The target is an acylphosphatase from Eubacteriales.

Target sequence: MNRYFIKVYGRVQGVGFRFNTEYLADHFSLTGWVKNCDDGTVEIEAQGQEDDIEAFKIKIQQGNRFIKVKDVYLKKIDVLYEEKSFRIIY

Starting nanobody, numbered sequentially along the chain: ELQLVESGGGLVQAGGSLTVSCAASGRTSSIIRMGWSRQAPGKERELVAVISKYGIIAYADTVKGRFTISRDNAKNTLYLQMNSLKPEDTAMYYCAAVLADDVGAYYWGQGTQVTVSG

Co-folded model of the target and the binder:
Amino acid sequence: MNRYFIKVYGRVQGVGFRFNTEYLADHFSLTGWVKNCDDGTVEIEAQGQEDDIEAFKIKIQQGNRFIKVKDVYLKKIDVLYEEKSFRIIY
Amino acid sequence: ELQLVESGGGLVQAGGSLTVSCAASGRTSSIIRMGWSRQAPGKERELVAVISKYGIIAYADTVKGRFTISRDNAKNTLYLQMNSLKPEDTAMYYCAAVLADDVGAYYWGQGTQVTVSG
Repeated sequence: MNRYFIKVYGRVQGVGFRFNTEYLADHFSLTGWVKNCDDGTVEIEAQGQEDDIEAFKIKIQQGNRFIKVKDVYLKKIDVLYEEKSFRIIY
Repeated sequence: ELQLVESGGGLVQAGGSLTVSCAASGRTSSIIRMGWSRQAPGKERELVAVISKYGIIAYADTVKGRFTISRDNAKNTLYLQMNSLKPEDTAMYYCAAVLADDVGAYYWGQGTQVTVSG
């Protein structure tokens, strides 16, 4: 069980990235959150099994026709106990 | 209980191909995703590929374009086709699965050794 802070750079706001992120987090059984930031980036905290987080990281970076991820910063952080869901926060 | 048994590992020359398989038995209807991970001596285990029951597939960058994951649901068997093998692909290859009622736990096989000689 690991938790990561992830900061995502690129064309990632206003293009459905947060919804794609939530969809993928649910598929990989992750808890945490995703939000838009005032600087145009998206920030994520994601928690779960290491292989699921790695698969999640791979998939969010692929993007789609509208989502263009340029770069990702990733930092391991302390786990939160009792977190039950992955949510978009505003 | 869920059991995972890998097979098909072996010695292969660089540039060659090999397919490893993972036979699942027991609680196979509860599997929501399966995958392959590998561990070389002295290195951390790393994800190779994963496939979900909904068809989401991810590959590690180190194997993308060379490896193909697939699953035969009728046989409950996971495959990894490995092409253009490199010495760096030498590792113990582990099959893994996640069950719907225990998403906090990975179920692992015993592993199958793949050795790529250059």

All structures and outcomes here come from computation rather than measurement.

Once G104N is in the sequence, affinity is predicted to be higher, and this candidate becomes the incumbent. In CDR3, asparagine keeps glycine's backbone hydrogen bond to target Gln49 and adds packing against target Met1. Elsewhere, binder Ser52 gains packing and a hydrogen bond with target His27, while binder Ile56 loses target Phe28, so the benefit may be partly indirect.

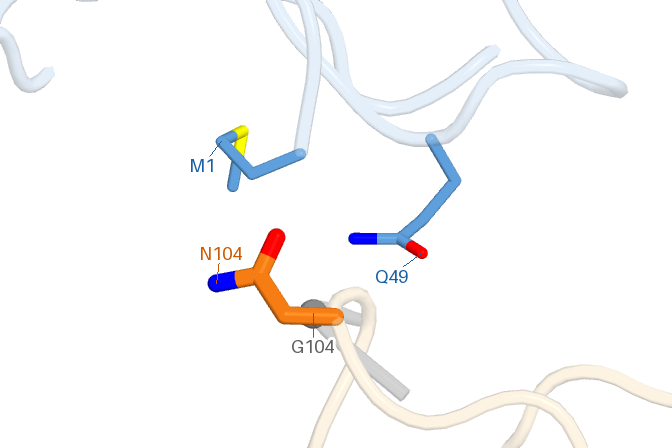
G104N, with the old side chain gray, the new one orange, and target Met1 and Gln49 blue. The close-ups each come from a single predicted structure, whose polar contacts are dashed; the description keeps to bonds found in a majority of the models.

Carrying R33H, I57L and N104R, the binder is expected to attach far less firmly. No reliable binding arrangement emerges. In the incumbent, Arg33 of CDR1 touches target Phe28, hydrogen-bonds to Ser29 and the His27 backbone, and forms a salt bridge with Asp52. A shorter, mostly neutral histidine could hardly do all this, although the other substitutions may share the blame.

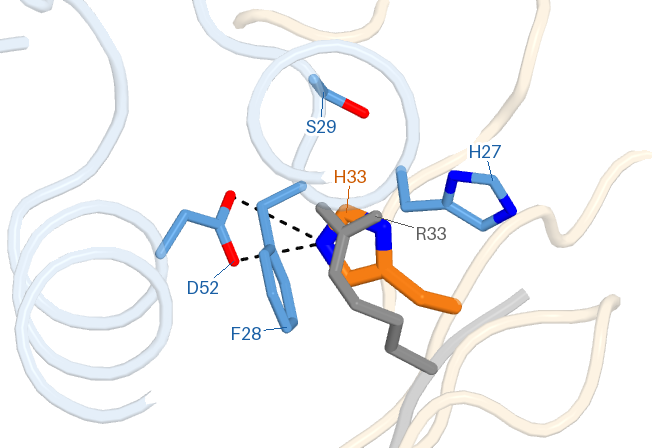
R33H with target His27, Phe28, Ser29 and Asp52.

A58W is likely a large setback. Ala58 of CDR2 nestles against target Ala55, Ile58 and Lys59, whereas the tryptophan candidate cannot be placed with confidence. This helical surface probably has room for a methyl group but not an indole ring.

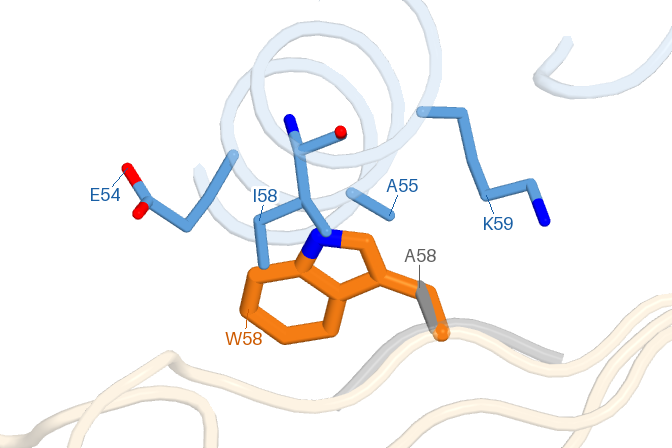
A58W laid onto the earlier design's pose, with target Glu54, Ala55, Ile58 and Lys59.

V103P leaves the nanobody about as good a binder in the predictions, and the incumbent stays. Proline rests against target Ser29 as valine does, and binder Ile56 regains target Phe28. Either compact nonpolar residue seems adequate at this CDR3 position.

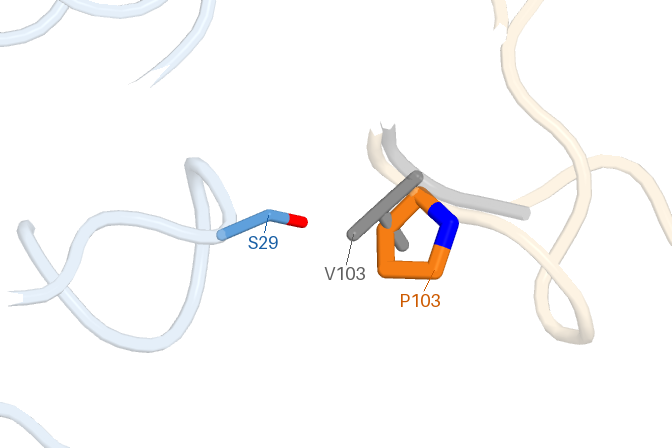
V103P beside target Ser29.

Here Y106F is examined, and predicted binding is greatly diminished by it. Tyr106 of CDR3 lies against target Gln49, Asp51 and Asp52 and hydrogen-bonds to Asp52. Phenylalanine lacks only the hydroxyl, yet yields no dependable complex, suggesting that this acidic patch needs a polar partner.

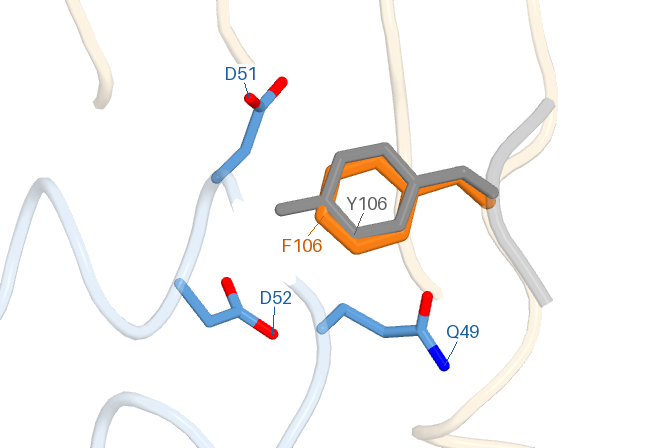
Y106F with target Gln49, Asp51 and Asp52.

Once I56L, V98K and N104G are in the sequence, computed affinity is much lower. In CDR2, Leu56 trades target Tyr23 for Phe28. In CDR3, Lys98 gains a salt bridge to target Asp52, but Gly104 gives up target Met1 and the hydrogen bond to Gln49. Packing on target Ser29, Asp51 and Ile58 also declines, and the cost cannot be assigned to one substitution.

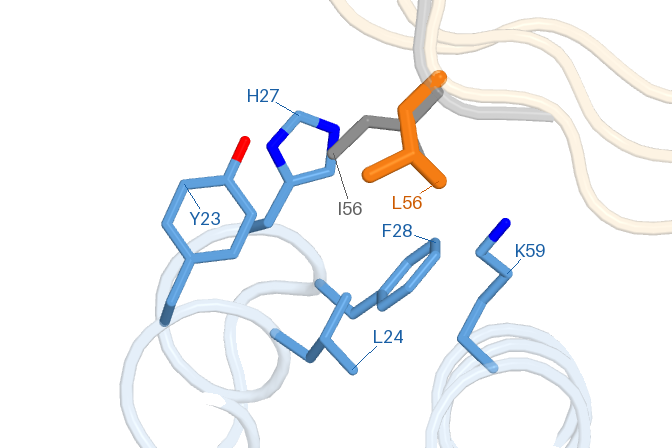
I56L with target Tyr23, Leu24, His27, Phe28 and Lys59.

Carrying Y106R, the binder is predicted to attach more firmly, making this the new incumbent. Arginine replaces tyrosine's packing and hydrogen bond with a salt bridge to target Asp52, and binder Ile56 recovers target Phe28. A positive charge plausibly complements the acidic patch better than a neutral hydroxyl does.

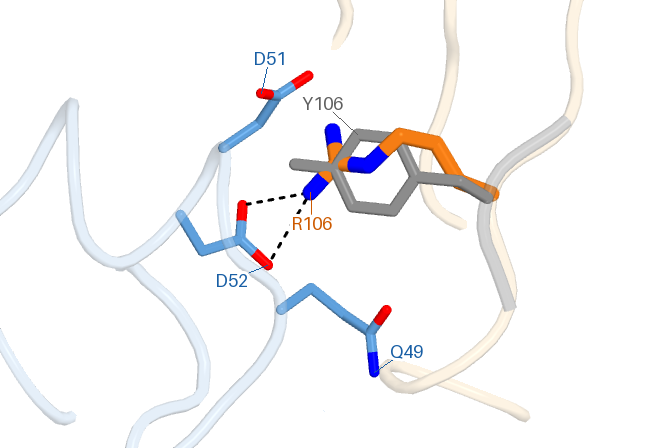
Y106R with target Gln49, Asp51 and Asp52.

I56S is likely a setback. Ile56 spans target Tyr23, His27, Phe28 and Lys59, of which serine reaches only His27. Binder Asn104 also exchanges its hydrogen bond to target Gln49 for packing. A small polar side chain probably leaves too much of the aromatic surface uncovered.

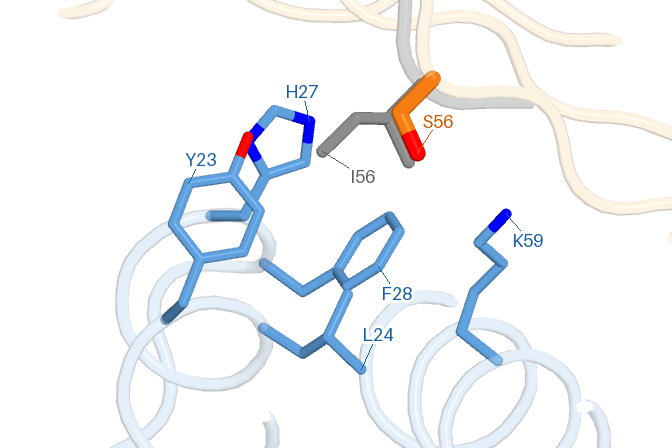
I56S with target Tyr23, Leu24, His27, Phe28 and Lys59.

Together, S52G, I57W and V103G leave the nanobody a far weaker binder in the predictions. Gly52 of CDR2 loses serine's hydrogen bond to target His27, and Gly103 loses target Ser29, while Trp57 keeps the backbone bond to target Lys59. Other CDR2 packing recedes, despite new contacts from binder Arg33 and Asn104. The glycines may loosen both loops, though their effect is not separable from tryptophan's.

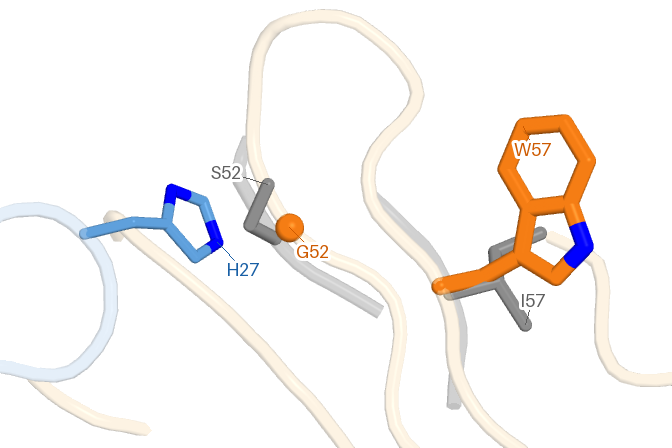
I57W and S52G with target His27.

Here Y54A is examined, and modelled binding is essentially unaffected, so the incumbent stays. Tyr54 of CDR2 leans on target His27, which alanine only grazes. The ring's contact apparently contributes little.

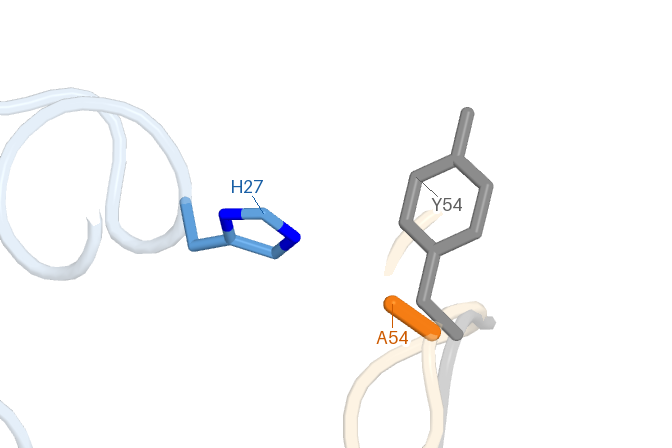
Y54A beside target His27.

Once I56L alone is in the sequence, affinity is expected to be about unchanged, and isoleucine is retained. Leucine loses target Tyr23 but still covers His27, Phe28 and Lys59. Similar hydrophobic bulk seems sufficient, which suggests that the earlier drop with I56L owes more to V98K, N104G or the combination.

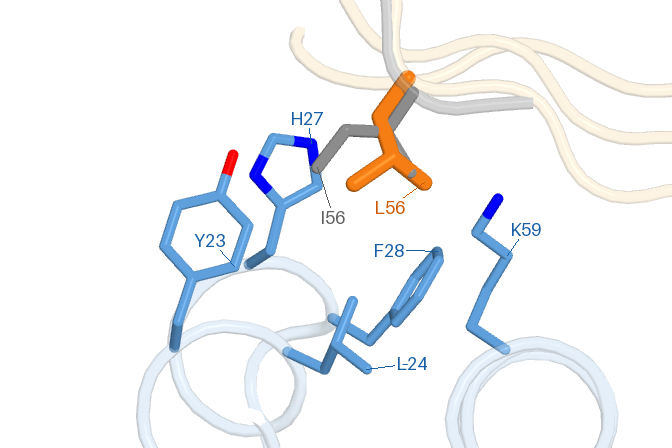
I56L among target Tyr23, Leu24, His27, Phe28 and Lys59.

Carrying S52Y, the binder is predicted to attach much less firmly. Tyrosine loses serine's hydrogen bond to target His27 but reaches Phe28 and Ala55 and bonds to target Asp52. Meanwhile, binder Arg33 loses its contacts with target His27 and Phe28, and binder Ala58 loses target Ile58. The large ring appears to make its contacts at the expense of more valuable ones.

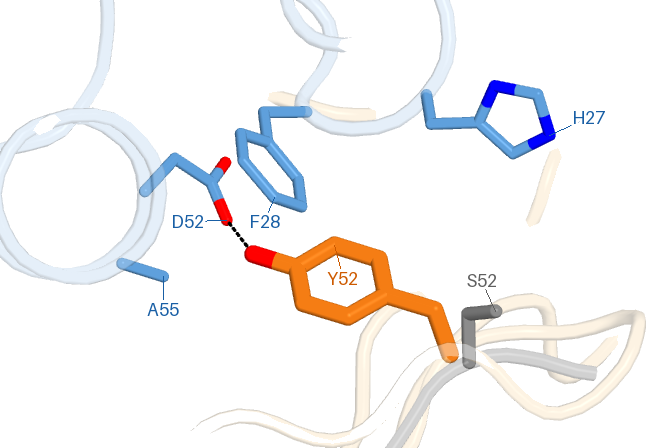
S52Y with target His27, Phe28, Asp52 and Ala55.

R106L is likely a major setback. Leucine cannot replace the salt bridge to target Asp52, and the candidate has no trustworthy placement. As with phenylalanine, a purely nonpolar side chain seems ill suited to facing carboxylates.

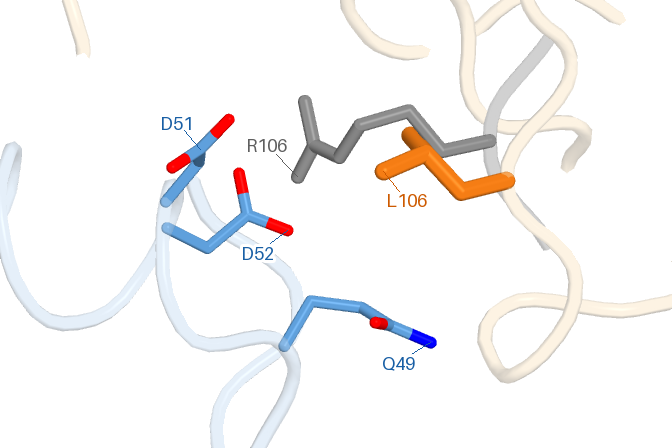
R106L with target Gln49, Asp51 and Asp52.

I57W alone leaves the nanobody with weaker predicted binding. This CDR2 position hydrogen-bonds to target Lys59 through its backbone both before and after, so the contacts do not explain the decline.

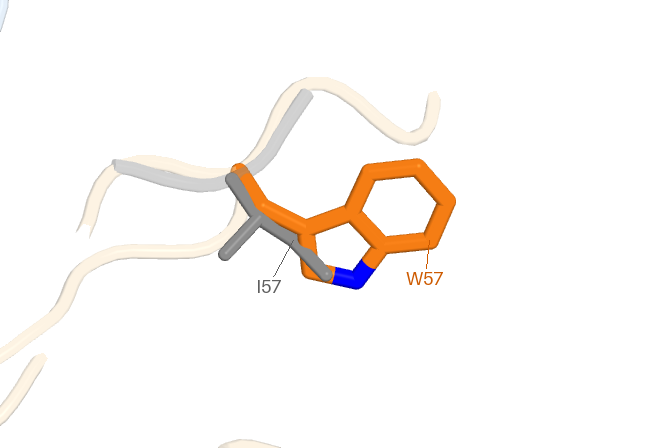
I57W, with no target residue near enough to be drawn.

Here S52H, I56Q and V103S are examined together, and computed binding is sharply diminished. The incumbent's residues supply a hydrogen bond to target His27 and packing on the aromatic patch and target Ser29. Added bulk at 52 and polarity at 56 and 103 could each interfere, but the candidate's structure is too uncertain to tell.

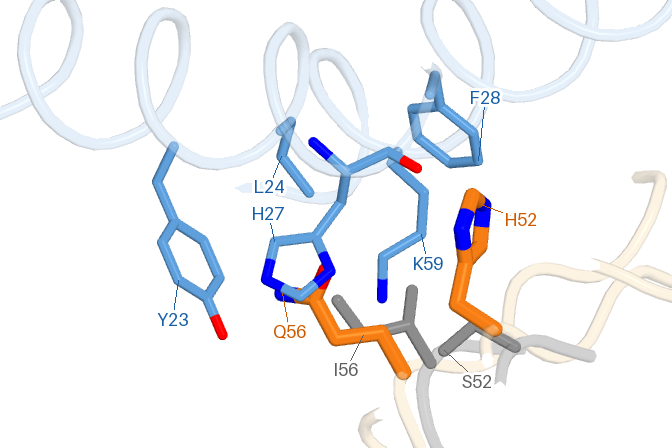
I56Q and S52H with target Tyr23, Leu24, His27, Phe28 and Lys59.

Once S52T is in the sequence, predicted affinity is higher, and the candidate takes over as incumbent. Threonine exchanges serine's contacts with target His27 for packing against Phe28, whose backbone gains a hydrogen bond from binder Arg33. An extra methyl group seems to fill the space without displacing neighbours as tyrosine does.

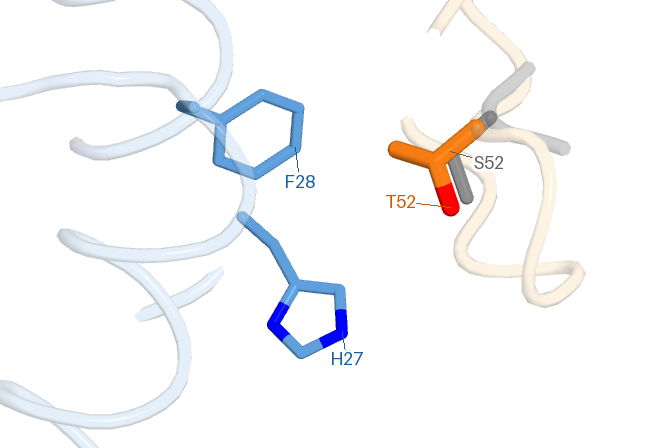
S52T with target His27 and Phe28.

Carrying Y54A, D102N and A105G, the binder is expected to attach more firmly, and all three pass into the incumbent. Ala54 only brushes target Tyr23 and His27, and CDR3 position 102 makes no steady contact before or after. Gly105, unlike alanine, forms a backbone hydrogen bond to target Gln49, which also gains bonds from binder Val103 and Arg106. Framework Ser37 gains a bond to target Asp51, while Arg106 loses a salt bridge to that aspartate. Glycine may let CDR3 settle around Gln49, but no candidate isolates it.

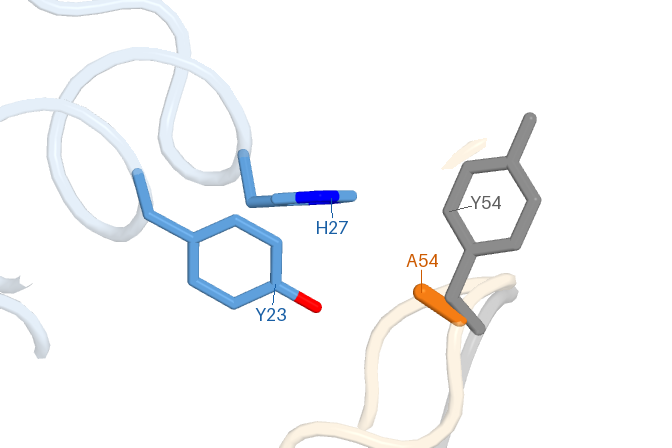
Y54A with target Tyr23 and His27.

The combination of V50L, V98A and R106H is likely a setback. Leu50 of CDR2 makes fuller contact with target Phe28 and Ala55, but Ala98 loses a marginal touch on target Gln49, and His106 offers target Asp52 a hydrogen bond in place of a salt bridge. Binder Ile56 and Val103 also shed contacts. Loss of charge at 106 is a plausible, unproven cause.

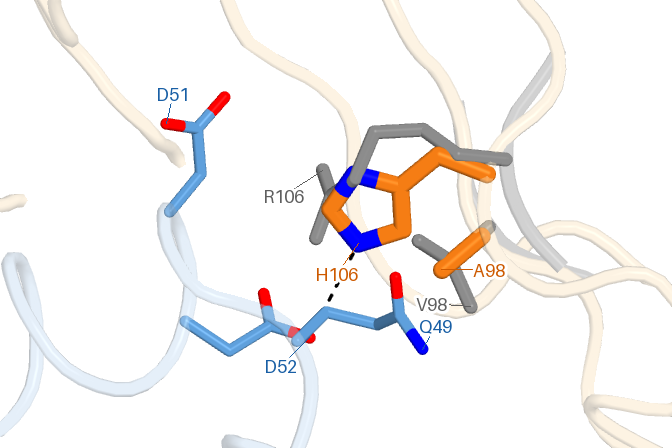
R106H and V98A with target Gln49, Asp51 and Asp52.

I56N leaves the nanobody a weaker binder as modelled. Asparagine hydrogen-bonds to target Tyr23 but forfeits isoleucine's packing across Tyr23, Leu24, His27, Phe28 and Lys59. As with serine, polarity seems a poor exchange for hydrophobic coverage.

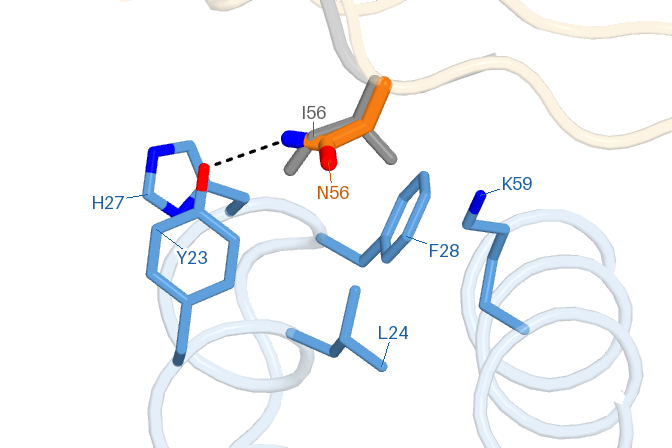
I56N with target Tyr23, Leu24, His27, Phe28 and Lys59.

The best design overall carries S52T, Y54A, D102N, G104N, A105G and Y106R. It ranks far above the start, with a confidently predicted interface.

Final sequence: ELQLVESGGGLVQAGGSLTVSCAASGRTSSIIRMGWSRQAPGKERELVAVITKAGIIAYADTVKGRFTISRDNAKNTLYLQMNSLKPEDTAMYYCAAVLADNVNGRYWGQGTQVTVSG

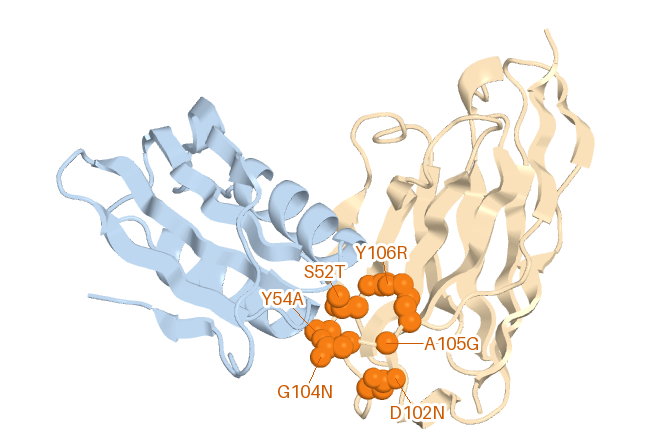
The final complex, with the target pale blue, the binder pale orange and side chains that differ from the start as orange spheres.

Against the target's acidic Asp51 and Asp52, the predictions favor positive and hydrogen-bonding partners. Binder Arg33 and Arg106 pair with Asp52, while framework Ser37 and Arg45, neither of them varied, engage Asp51. Against the target's helices, they favor closely fitted CDR2 side chains: isoleucine or leucine at 56, threonine at 52 and a small alanine at 58, with the backbone of Ile57 bonding to target Lys59. The ring at binder position 54 is dispensable. In CDR3, they favor Asn104 against target Met1 and a loop whose backbone can reach target Gln49, as it does with Gly105.

The choices to avoid in the binder, on these predictions, are nonpolar residues at 106, small polar residues at 56, and large aromatic rings at 52, 57 or 58, even where a ring adds contacts of its own.